Side-chain swaps in a nanobody against endoribonuclease YbeY

Target, bacterial YbeY: MTVEPQADEAGIQTEIAVLSDLWDGLPEAEEIVRRAVDAVVARDDMTIPPDAELSVALADDAMVQRLNREYRAKDKPTNVLSFPAAHGPLLGDVVVAYETLVSEAGEEGLAPADHLTHLTIHGLLHLLGYDHETEAEAVAMEAMETSILAGLGIADPHATGRMMPDGPHARP

Starting nanobody: QVQLVESGGGLVQAGGSLRLSCAASGFTYRITSAAWYRQAPGKEREWVAAINLVFGYTKYADSVKGRFTISRDNAKNTVYLQMNSLKPEDTAVYYCYVRSGGDYWGQGTQVTVSA

Here is the predicted structure of the unmutated complex.
Amino acid sequence: MTVEPQADEAGIQTEIAVLSDLWDGLPEAEEIVRRAVDAVVARDDMTIPPDAELSVALADDAMVQRLNREYRAKDKPTNVLSFPAAHGPLLGDVVVAYETLVSEAGEEGLAPADHLTHLTIHGLLHLLGYDHETEAEAVAMEAMETSILAGLGIADPHATGRMMPDGPHARP
Amino acid sequence: QVQLVESGGGLVQAGGSLRLSCAASGFTYRITSAAWYRQAPGKEREWVAAINLVFGYTKYADSVKGRFTISRDNAKNTVYLQMNSLKPEDTAVYYCYVRSGGDYWGQGTQVTVSA
Repeated sequence: MTVEPQADEAGIQTEIAVLSDLWDGLPEAEEIVRRAVDAVVARDDMTIPPDAELSVALADDAMVQRLNREYRAKDKPTNVLSFPAAHGPLLGDVVVAYETLVSEAGEEGLAPADHLTHLTIHGLLHLLGYDHETEAEAVAMEAMETSILAGLGIADPHATGRMMPDGPHARP
Repeated sequence: QVQLVESGGGLVQAGGSLRLSCAASGFTYRITSAAWYRQAPGKEREWVAAINLVFGYTKYADSVKGRFTISRDNAKNTVYLQMNSLKPEDTAVYYCYVRSGGDYWGQGTQVTVSA
């Protein structure tokens, strides 16, 4: 009987910190995040660095806006931030804003759990080198997100009014 | 101009201690993550320790866990590596590394641990 190392079994070792009591409103959040990460890792076309590690912070709008201003030179609200790590196996940090998550889910008619799944995938894909700076990059990244979400039984988030190439970037 | 400058290396007896410093300058905004790597003669560069400067958590390679401590002084924009209970196997050039829009390496500082 052979026991594999923990990192190899999970693909990406994921540490989750709940940094706001607001997340009591979504008590399964940690399980949702882990399933989202596993879905990315399960893709045949995904290159995952060996012994990869991920940190996820379940935060609030105030924290995310402060981090965006202080560390990314952008003073705008956003639903998720990614901070690439300087450490080889650590991919970096994904930080999710609770209020924006819930507000966007309500506006789009999405379950908050499904939206968290999408935002986690989005943040992780950024740490894995995907981007949406150009039209071609945005289309490729959105197609990847849609495919991963479909495998989880989650409806295409881009179909609910996000069919336009420009997509909303200033979402409350 | 962006610079990472390591200091604190030298020759020390096995069981001794050294403290390495990595002073960062020329960055427009705070560095969010930093790491120490080392390279022994004839070996590939290996990761030693990392610190998340936003949330403060630290990670260590198994070979140094319990003996080395990475820390920071945000006011001086400096990252430290405290190395205790040094072994001859810790002999290497130690490099500070930052990923911040690009890859930034220091010049390296030699640590030599004699038996």

Numbering runs sequentially along each chain, without an antibody scheme. Initially, the binder's CDR1 lies against target Y71, A73 and the F83–A86 stretch, which CDR3 also touches. CDR2 covers helix residues L67 and Y71 and a strand surface bearing the acids E15, E53 and D93. Structures and outcomes alike are computed, with each effect taken from a comparison of predicted interfaces.

Swaps always name binder residues. Each trial is compared with the working design, the best so far.

1. What happens to predicted binding with F55→K + Y57→W + V98→L? It gets much weaker. Binder F55 originally rests on target L67, D93 and V95, Y57 hydrogen-bonds to target D93, and V98 has no steady contact. The variant cannot be placed reliably, so its contacts offer no explanation.

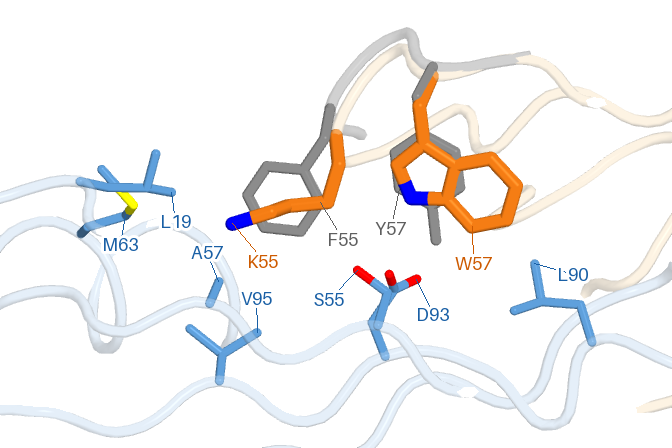
F55→K and Y57→W laid onto the earlier pose near target L90, D93 and V95, with old side chains gray, new ones orange and target residues blue. Only one of the repeated predictions is pictured each time, with dashes for its possible hydrogen bonds; the discussion ignores those that don't recur across predictions.

2. What does N52→T + Y57→S do to the modelled strength of the complex? It strengthens it. Binder T52 keeps the hydrogen bond to target D93 and adds packing on L90, while S57 gives up most of tyrosine's contacts. Binder K59 trades its salt bridge with target E15 for contacts with D51 and P89. Less bulk may let CDR2 settle differently. Both swaps enter the working design.

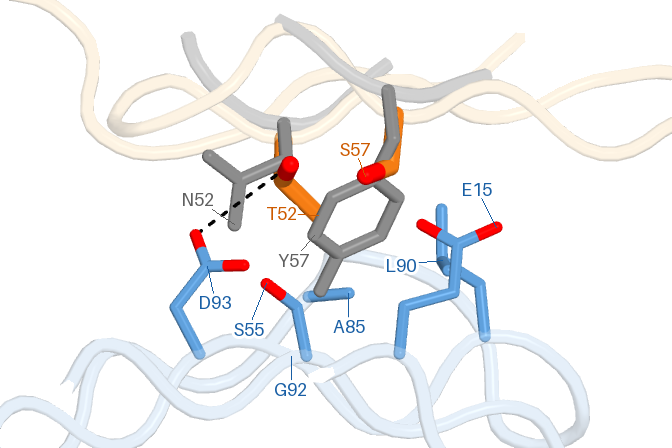
Y57→S and N52→T near target S55, L90 and D93, with the old binder laid onto the new pose.

3. Is R30→M + T58→F predicted to be affinity-enhancing, affinity-reducing or neutral? Neutral. Methionine lies against target Y71 as arginine does, and binder position 58 only grazes target E53 and L90 either way. Neither swap is kept.

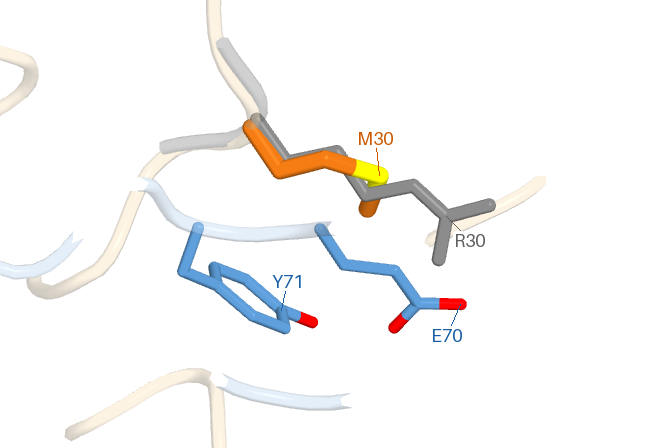
R30→M beside target E70 and Y71.

4. How does predicted binding respond to I31→V + A50→Y + Y97→I? It weakens. Binder Y50 gains a hydrogen bond to target E53, I97 shifts from target A86 to H87, and position 31 stays peripheral. Contacts with target A73, F83 and D51 are lost elsewhere, suggesting that tyrosine's bulk displaces the binder.

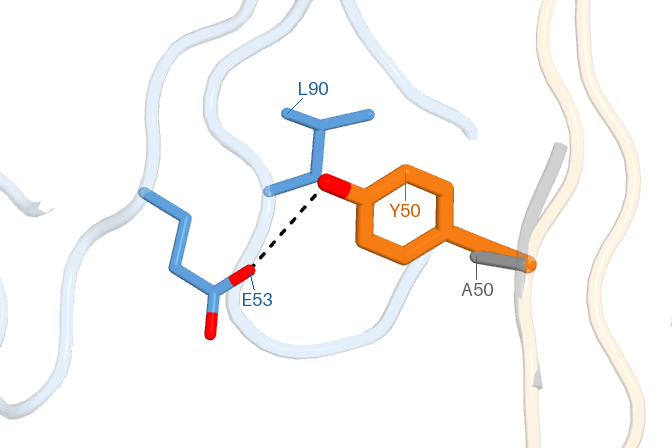
A50→Y near target E53 and L90, with the old binder laid onto the new pose.

5. What does F55→W + K59→Q do to the computed strength of the complex? It weakens it. Tryptophan adds target L67 and V95 to its contacts, and glutamine bonds to the backbones of target D51 and L90. The richer contacts do not explain the loss, though removing a positive charge near target acids may matter.

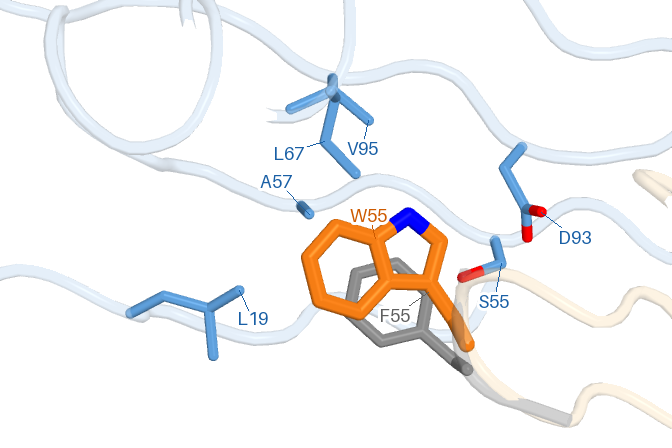
F55→W among target L19, A57, L67, D93 and V95.

6. Does the model class Y97→I + R99→K as affinity-enhancing, affinity-reducing or neutral? Neutral. Isoleucine nearly loses touch with target A86. Lysine gives up arginine's hydrogen bond to the target A85 backbone but packs along P84–A86, perhaps compensating. The working design stands.

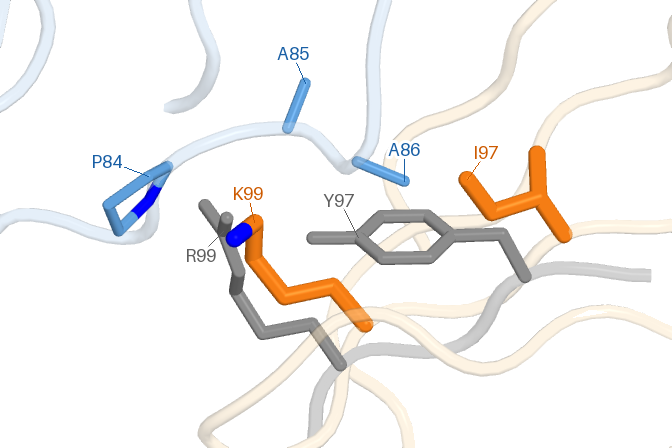
R99→K and Y97→I beside target P84, A85 and A86.

7. What happens to predicted binding with Y29→V + S33→A + S57→G? It is roughly unchanged. Valine only brushes target A73, alanine keeps serine's packing on target A85 and A86 without its hydrogen bonds, and glycine replaces a side chain that scarcely touches anything. These interactions seem dispensable, but the swaps are not kept.

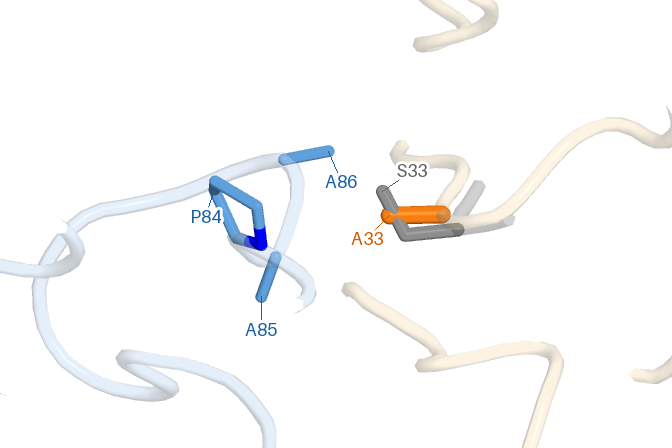
S33→A beside target P84, A85 and A86.

8. What does T32→S + K59→R do to the modelled strength of the complex? It strengthens it greatly. Arginine forms a salt bridge with target E53, while serine eases away from target Y71. Binder L53 now packs on target F83, and the backbones of binder L53 and V54 bond to target D93 as T52 lets go. This reseating of CDR2 plausibly explains the gain. Both swaps are carried forward.

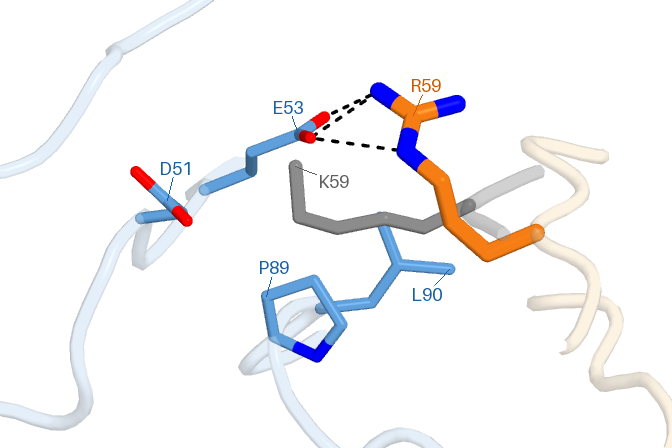
K59→R near target D51, E53, P89 and L90.

9. Is R30→N + T52→L + R99→K expected to enhance affinity, reduce it or leave it alone? It should reduce it sharply. Binder R30 by now has a salt bridge with target E70, which asparagine loses, and lysine drops the bond to the target A85 backbone. Leucine reaches target L90 and G92, but binder L53 leaves target Y71. Lost polar contacts and crowding could both contribute.

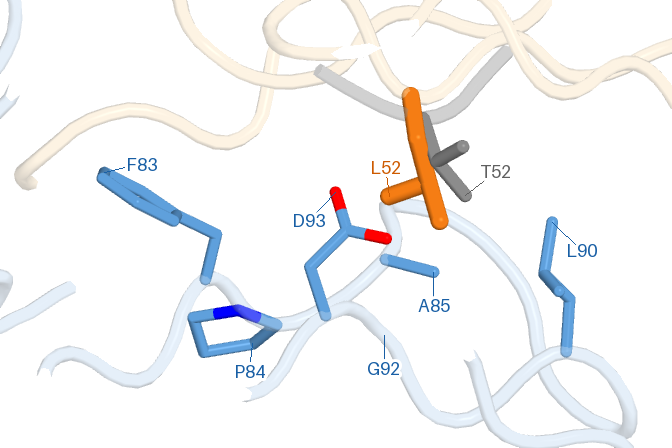
T52→L near target A85, L90, G92 and D93.

10. Where does predicted binding go with R30→G + A34→L + A50→R? It falls steeply. Glycine loses the bonds to target E70, and leucine adds no contact. Arginine presses on target H87 and L90, while binder L53 loses its backbone bond to target D93. Bulk at position 50 may again disturb CDR2.

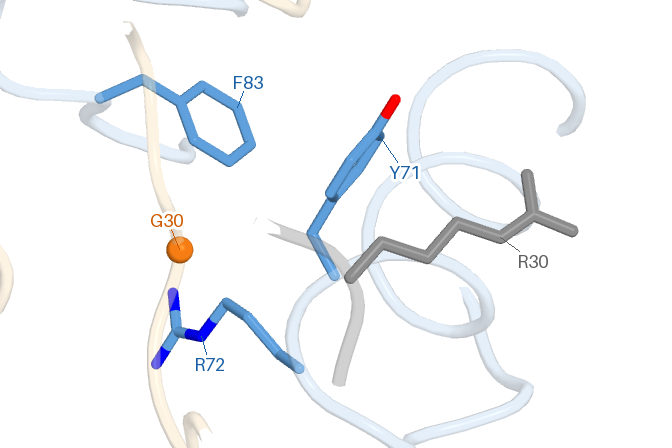
R30→G near target Y71, R72 and F83, with the old binder laid onto the new pose.

11. What does S33→A + R59→K do to the computed strength of the complex? Nothing notable. Alanine still packs on target A85, and lysine retains the salt bridge with target E53. Either positive side chain seems to serve in this pose, so arginine alone may not explain trial 8. The working design stays.

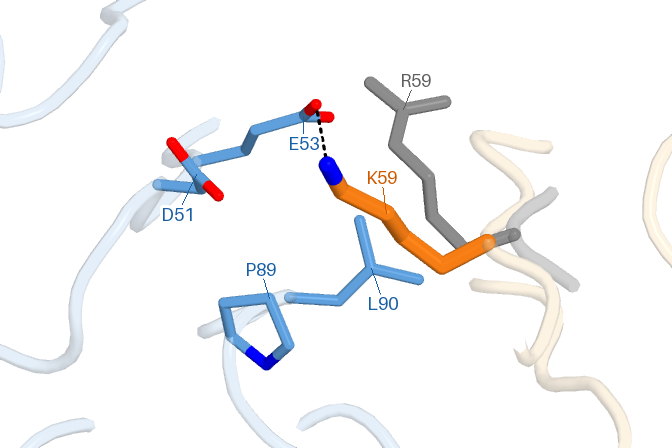
R59→K near target D51, E53, P89 and L90.

12. Is S33→D + A34→I predicted to be affinity-enhancing, affinity-reducing or neutral? Affinity-reducing. Aspartate loses serine's bond to the target P84 backbone and brings negative charge close to target D93, whose bond with binder L53 disappears. Isoleucine only skims target A86. Since alanine is tolerated at position 33, repulsion is likelier to matter than the missing hydroxyl.

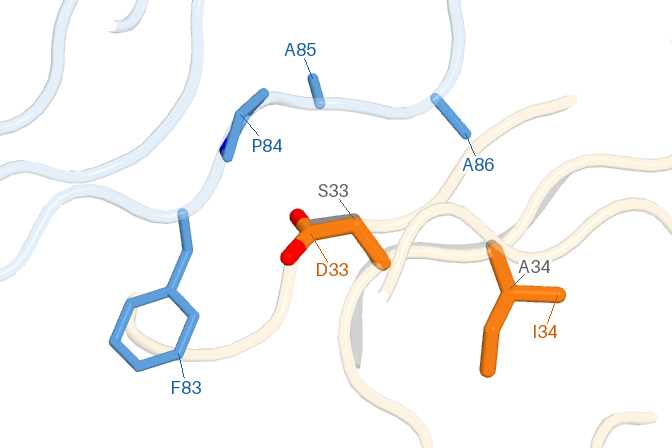
S33→D and A34→I beside target F83, P84, A85 and A86.

13. What happens to modelled binding with R30→G + S33→A + L53→F? It becomes far weaker. Glycine keeps a backbone bond to target E70 but loses the salt bridge and the packing on Y71. Phenylalanine reaches target L67 yet forfeits the backbone bond to D93. Alanine packs much as in trial 11, so suspicion falls on the other two swaps.

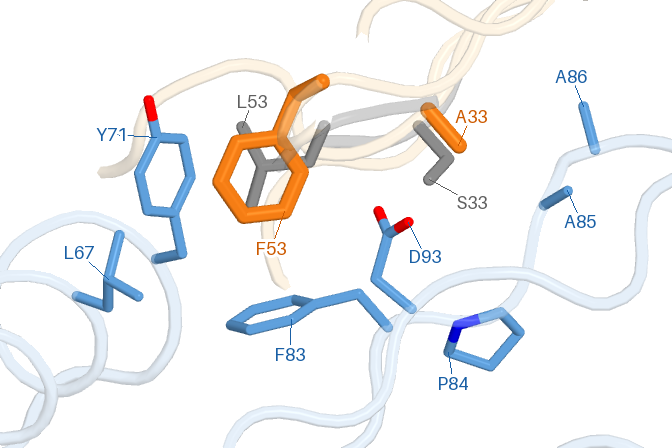
L53→F and S33→A near target L67, Y71, F83, A85 and D93.

14. What does A35→M + F55→Y do to the predicted strength of the complex? It weakens it severely. In the working design, binder A35 hardly touches the target, and F55 lies on target E15, A17 and S55–A57. No dependable pose emerges for the variant. Methionine might crowd the nanobody's own structure, or the added hydroxyl might not fit.

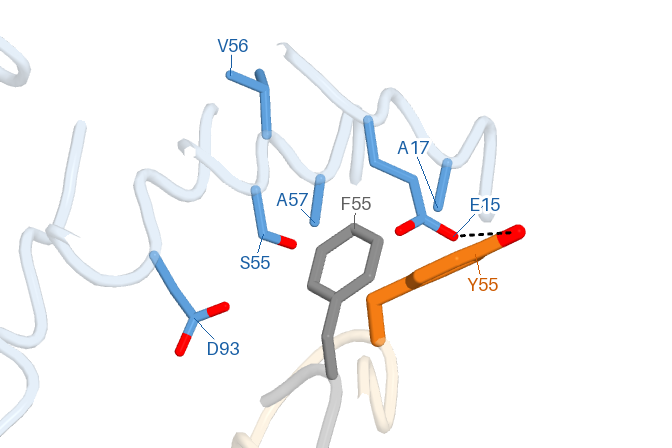
F55→Y near target E15, A17, S55, V56 and A57.

15. Does the model class R30→G + L53→S as affinity-enhancing, affinity-reducing or neutral? Affinity-reducing. Serine retains the backbone bond to target D93 and contact with F83, but leaves Y71. Glycine largely releases target E70 and Y71. Poorer coverage of that tyrosine ring may be the cost.

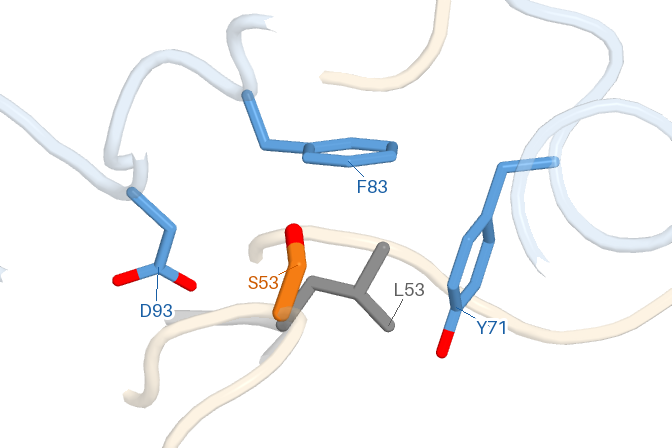
L53→S near target Y71, F83 and D93.

16. How does predicted binding respond to Y29→V + S33→A + F55→L? It improves. Valine preserves packing on target Y71–A73, and alanine sits on target A85 and A86. Leucine leaves target V56 and A57 but adds a backbone bond to D93, while binder S57 gains hydrogen bonds to target E15 and S55. The first two swaps appeared in neutral trial 7, pointing to leucine, though the background differs. All three are kept.

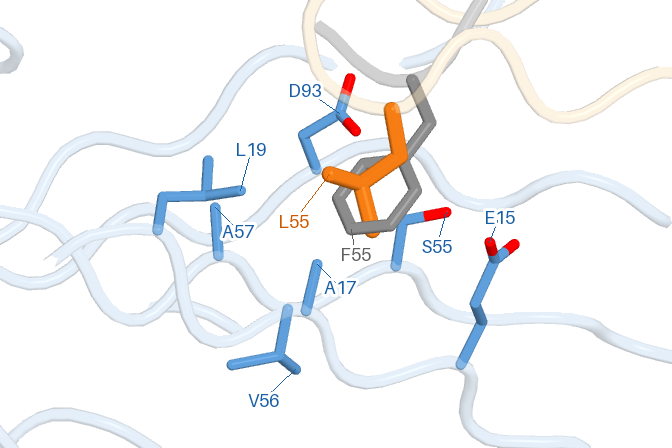
F55→L near target E15, A17, S55 and D93.

17. What does S32→M + A50→W do to the modelled strength of the complex? It weakens it greatly. Both positions go from glancing contact to real packing, methionine on target Y71 and F83 and tryptophan on target H87. However, binder V29 loses its hold on target Y71–A73, suggesting that the added bulk levers CDR1 away.

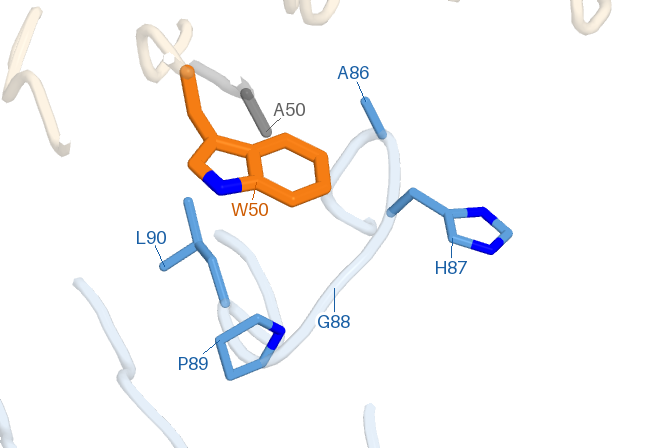
A50→W beside target A86, H87, G88, P89 and L90.

The best design is that of trial 16, carrying Y29→V + T32→S + S33→A + N52→T + F55→L + Y57→S + K59→R. It has a confidently modelled interface and is predicted to bind far better than the start.

Final nanobody: QVQLVESGGGLVQAGGSLRLSCAASGFTVRISAAAWYRQAPGKEREWVAAITLVLGSTRYADSVKGRFTISRDNAKNTVYLQMNSLKPEDTAVYYCYVRSGGDYWGQGTQVTVSA

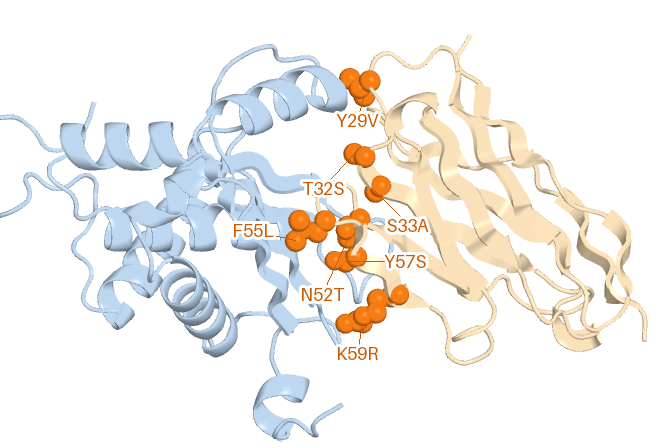
The final complex, with the target pale blue, the binder pale orange and side chains that differ from the start shown as orange spheres.

For this target, the predictions favor a CDR2 whose backbone at positions 53–55 hydrogen-bonds to target D93. Medium-sized hydrophobic side chains suit that turn: binder L53 on target Y71 and F83, V54 on F83 and V95, and L55 on E15, A17 and S55. Small polar residues fit at binder positions 52 and 57, and arginine or lysine at 59 pairs with target E53.

In CDR1, they favor small residues at 32 and 33, with a side chain at 30 long enough to lie on target Y71. Binder Y97 and R99 in CDR3 hold the target's P84–A86 stretch but tolerate some change.

The predictions disfavor bulk at binder position 50, glycine at 30, an acid at 33, and lysine, tyrosine or tryptophan at 55, although each was tried only alongside other swaps. Extra contact at one position often comes with lost contacts elsewhere, so modest side chains that preserve the seating of the loops appear to suit YbeY best.